Target, a cadherin domain of human protocadherin Fat 4: SLNSYSTSLMENLPVGSTVLVFNVTDADDGINSQLTYSIASGDSLGQFTVDKNGVLKVLKALDRESQSFYNLVVQVHDLPQIPASRFTSTAQVSIILLDVNDNPPTF

Starting binder, a nanobody (VHH): QVQLQESGGGTVQPGGSLKLSCSAAPEIISRINSMGWFRQAPGQEREFVAGINFYGGYTYYADSVKGRFTISRDNAMNAVYLQMNSVKAEDTAVYYCAAAPAYAIPTTEGGYTYWGQGTQVTVSS

The site centres on the target strand from Y5 to M10. In the binder's CDR3, I105 pairs its backbone with target S8, while T107 and T108 pair with target S6. Binder P101, Y103 and A104 cover target T7, L13 and much of the stretch from S17 to V21. From CDR2, Y55 rests on target L13 and P14, Y58 on target M10, V100 and N103, and Y60 on target S8 and L98.

Numbering is sequential along each chain, not by an antibody scheme, and residues belong to the binder unless marked as the target's. All structures and binding outcomes here are computed predictions, and none has been measured experimentally. Each variant is compared with its parent, the best design so far.

## Variant 1: I105S

With I105S, predicted affinity decreases. In the parent, the I105 backbone hydrogen-bonds to target T7 and S8, but the variant has no reliable bound pose. Serine could make the same backbone bonds, so isoleucine's bulk or its preference for an extended strand may matter.

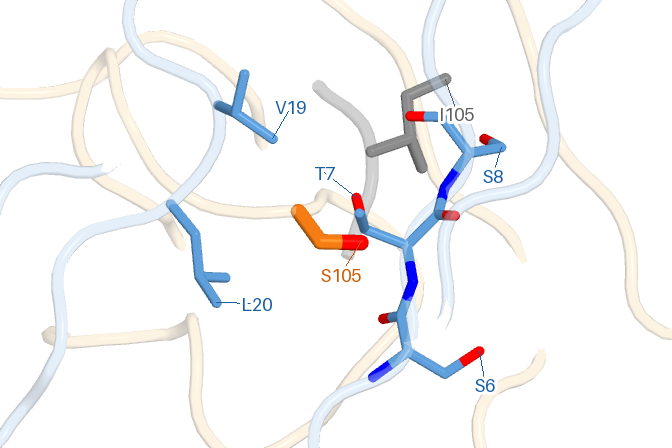
I105S overlaid on the parent's pose, with the old side chain gray, the new one orange and target S6, T7, S8, V19 and L20 blue. Only one of the repeated predictions is pictured each time, with dashes for its possible hydrogen bonds; only those that persist from model to model count as bonds in the text.

## Variant 2: A104P

The predicted effect of A104P is negative. A104 lies against target T7 and V19, and with proline the binder's placement becomes uncertain. The ring may distort the backbone just before the strand pairing.

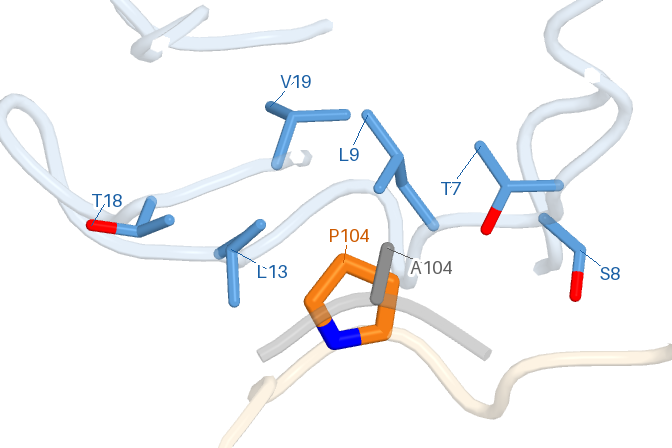
A104P with target T7, L9, T18 and V19.

## Variant 3: I29T

I29T leaves predicted affinity about the same. Neither residue at this CDR1 position contacts the target consistently, which probably explains the tolerance. The parent is kept.

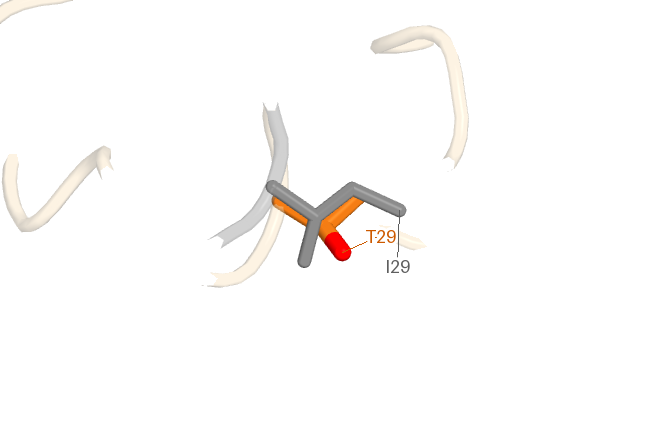
I29T, with no target residue near enough to draw.

## Variant 4: Y58N+T107S

The modelled interface deteriorates with Y58N+T107S, and no dependable pose emerges. The changes remove the ring that covers target M10, V100 and N103, and a methyl group beside target S6. Lost packing is a plausible cause, but the two contributions cannot be separated.

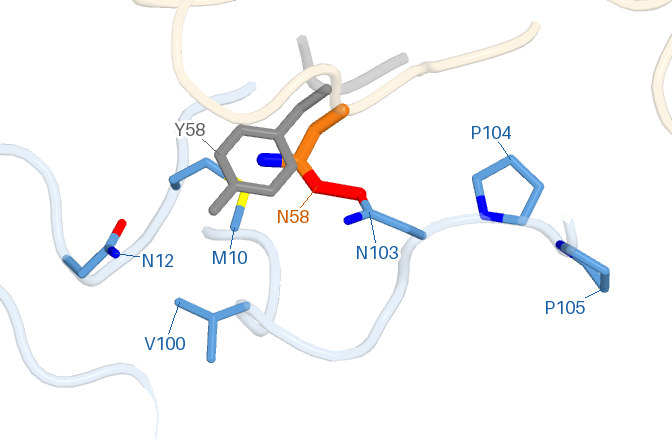
Y58N with target M10, N12, V100 and N103.

## Variant 5: I105L+T107Q

Predicted affinity is lower for I105L+T107Q. Both parent residues pair with the target strand, at S8 and S6, whereas the variant's binding mode is unresolved. Each change removes a β-branched side chain, a type that favors extended backbones, so either could weaken the pairing.

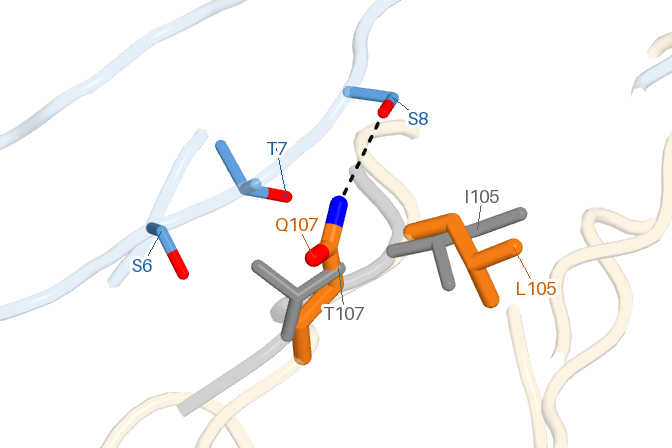
I105L+T107Q beside target S6, T7 and S8.

## Variant 6: T59V

T59V has an essentially neutral predicted effect and is not carried forward. Valine resembles threonine in shape and keeps the backbone hydrogen bond to target N103, suggesting that the hydroxyl is dispensable.

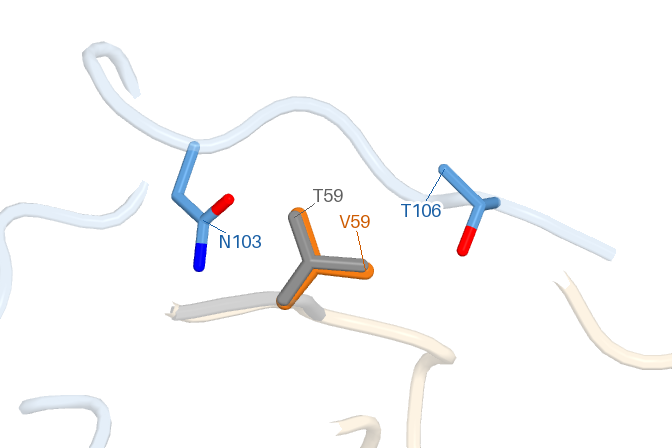
T59V near target N103 and T106.

## Variant 7: P101Q

P101Q lowers predicted affinity. Proline sits against target V21, and the glutamine variant cannot be placed reliably. A flexible polar side chain may suit this nonpolar spot less well, or leave CDR3 less rigid.

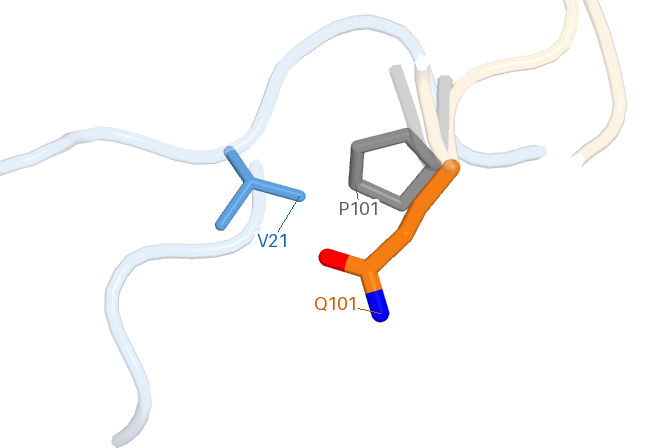
P101Q beside target V21.

## Variant 8: Y103E

With Y103E, predicted affinity increases, and this variant becomes the parent. Glutamate gives up tyrosine's contact with target L13 but keeps the packing on target S17 and the backbone pairing with target T18. It adds a hydrogen bond to the T18 backbone, and binder A104 now reaches target L9. These gains apparently outweigh the lost ring.

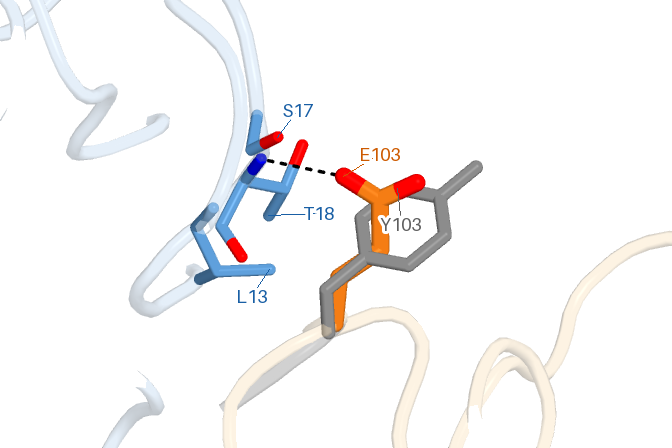
Y103E with target L13, S17 and T18.

## Variant 9: G110I

G110I has a negative predicted effect. Glycine only grazes target Y5, V21 and N23, while isoleucine packs against Y5. Binder A104 also gains contact with target T7, but P106 loses target L20. The bulky side chain may shift the loop at a cost that its new contacts do not repay.

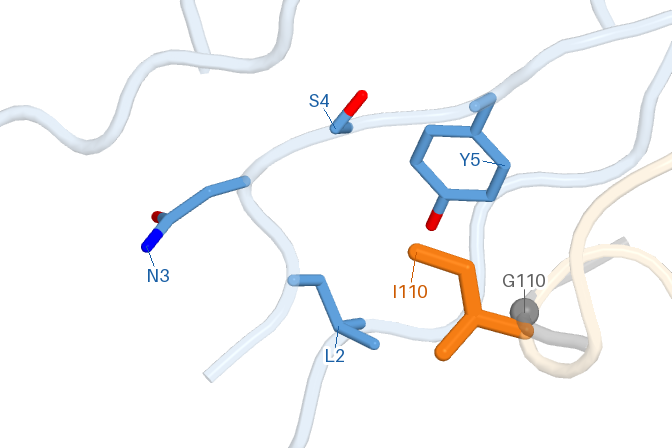
G110I with target L2, N3, S4 and Y5.

## Variant 10: I105N

Predicted affinity is far lower with I105N. The parent's backbone bonds to target T7 and S8 give way to an ill-defined pose. As with serine, a polar side chain seems poorly suited to this position.

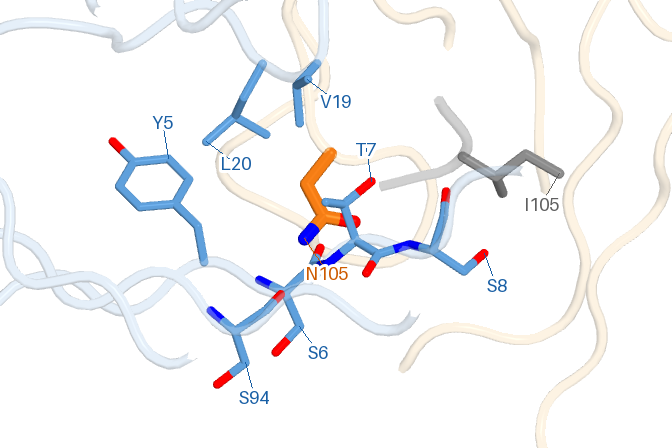
I105N overlaid on the parent's pose, near target S6, T7, S8 and L20.

## Variant 11: T59L+T108L

The modelled interface deteriorates sharply with T59L+T108L, leaving no trustworthy pose. In this parent T59 only brushes target N103, whereas T108 packs against target Y5 and S6 and hydrogen-bonds to the S6 backbone. T108L is therefore the likelier cause, although it is not tested alone.

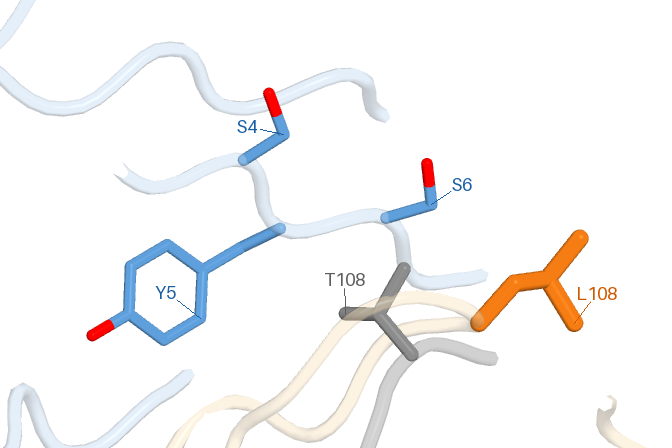
T108L overlaid on the parent's pose, beside target S4, Y5 and S6.

## Variant 12: T107G

For T107G, the predicted effect is strongly negative. Threonine holds target S6 through hydrogen bonds and packing, and with glycine the binder has no settled position. Losing the side chain and freeing the backbone probably both undermine the strand pairing.

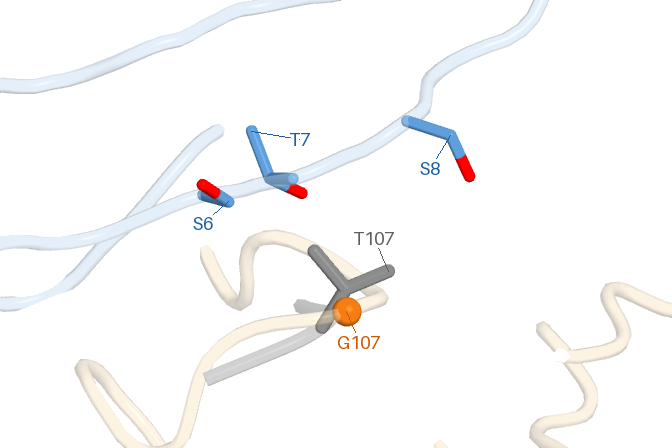
T107G overlaid on the parent's pose, beside target S6, T7 and S8.

## Variant 13: P101S+T107I

Predicted affinity decreases greatly with P101S+T107I. The parent residues contact target V21 and S6, respectively, and the variant's pose is uncertain. Isoleucine keeps β-branching but lacks the hydroxyl, and serine lacks proline's ring. Either loss could be responsible.

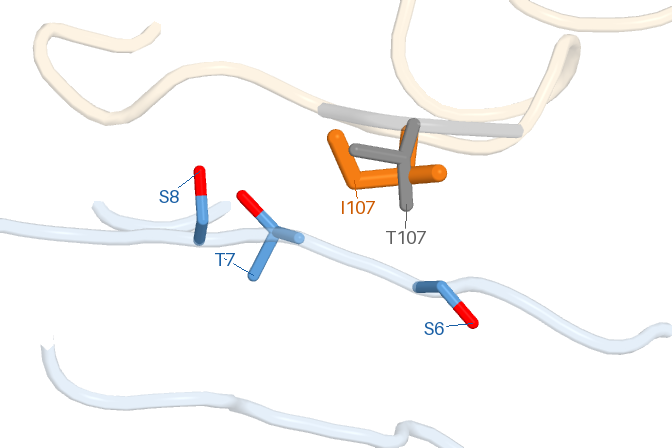
T107I overlaid on the parent's pose, with target S6, T7 and S8.

## Variant 14: A104T

The modelled interface improves with A104T, which is carried forward. Threonine keeps alanine's packing on target L9 and V19, adds packing on target T7, and hydrogen-bonds to both T7 and the V19 backbone. A small side chain with a methyl and a hydroxyl appears to match this partly polar spot between two target strands.

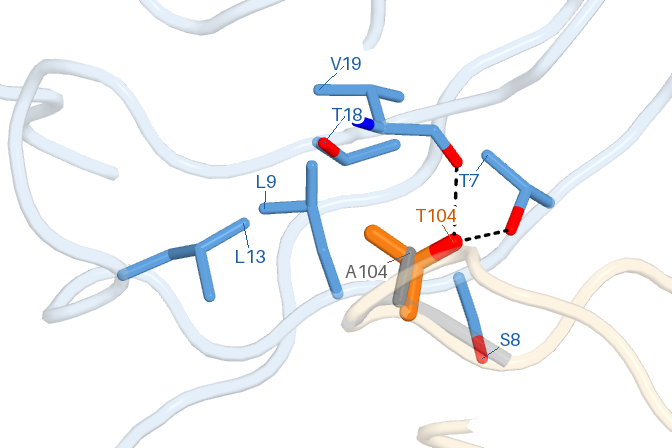
A104T with target T7, L9, T18 and V19.

## Variant 15: Y55N+I105F

Predicted affinity is higher for Y55N+I105F, and both changes enter the parent. F105 keeps the backbone bonds to target T7 and S8 and adds packing against target S8, M10 and L98. N55 loses tyrosine's contact with target P14 and finds no lasting replacement. Nearby, G57 now pairs its backbone with target T106, while Y58 hydrogen-bonds to target N12 and packs against target P104. The gain could come from the new ring, from CDR2 resettling, or from both.

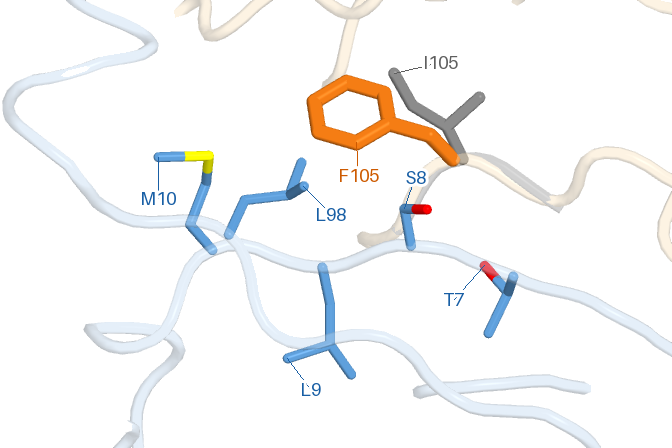
I105F with target T7, S8, M10 and L98.

## Variant 16: G56P+G110A

Predicted affinity is little changed by G56P+G110A, so the parent stays. Position 56 loses a marginal contact with target P105. A110 packs against target N3 and Y5 and makes a backbone hydrogen bond to target N23, but T108 loses its packing on target Y5. The gains and losses may cancel.

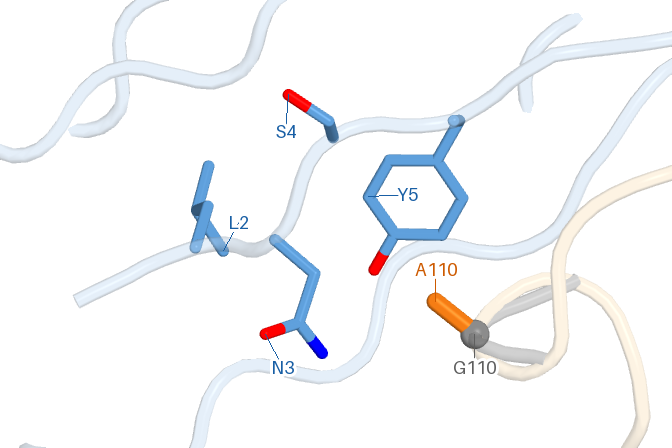
G110A with target L2, N3, S4 and Y5.

## Variant 17: Y60N+T104P

With Y60N+T104P, the modelled interface deteriorates severely, and no credible pose remains. The changes remove the ring lying on target S8 and L98 and the hydroxyl at a position bonded to target T7 and V19. The result for A104P makes proline a likely contributor, while the share of Y60N is unknown.

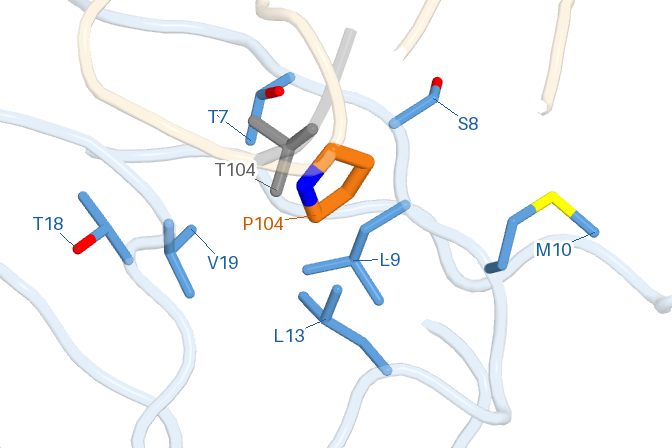
T104P overlaid on the parent's pose, with target T7, L9 and V19.

## Final design and requirements of the site

The best design is variant 15, which carries Y55N+Y103E+A104T+I105F. Its predicted affinity is far higher than that of the starting binder, and its interface is modelled with confidence.

Final sequence: QVQLQESGGGTVQPGGSLKLSCSAAPEIISRINSMGWFRQAPGQEREFVAGINFNGGYTYYADSVKGRFTISRDNAMNAVYLQMNSVKAEDTAVYYCAAAPAETFPTTEGGYTYWGQGTQVTVSS

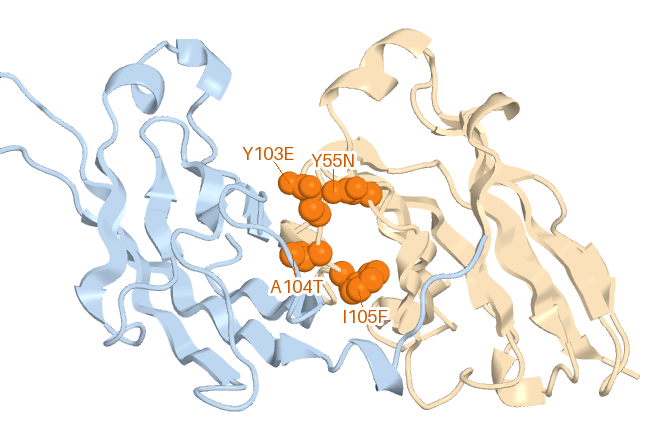
The final complex, with the target pale blue, the binder pale orange and the side chains changed by Y55N+Y103E+A104T+I105F as orange spheres.

The predictions favor a CDR3 whose backbone pairs with target S6, S8 and T18. Along it, they favor proline at 101 against target V21, glutamate at 103 bonding to the target T18 backbone, and threonine at 104 between target T7 and V19. Position 105 does best with a large hydrophobic residue, and phenylalanine, tested only alongside Y55N, reaches target M10 and L98. Threonines at 107 and 108 hold target S6. In CDR2, Y58 and Y60 cover the surface around target M10 and L98, although neither is changed in isolation.

The predictions disfavor serine or asparagine at 105, proline at 104, glycine at 107, glutamine at 101 and the bulk of isoleucine at 110. Every variant replacing T107 or T108 fares worse, though most carry a second change. I29T and T59V are tolerated without benefit. Added contacts alone do not ensure higher predicted affinity, since both changes at 110 gain packing while a contact elsewhere in the loop is lost.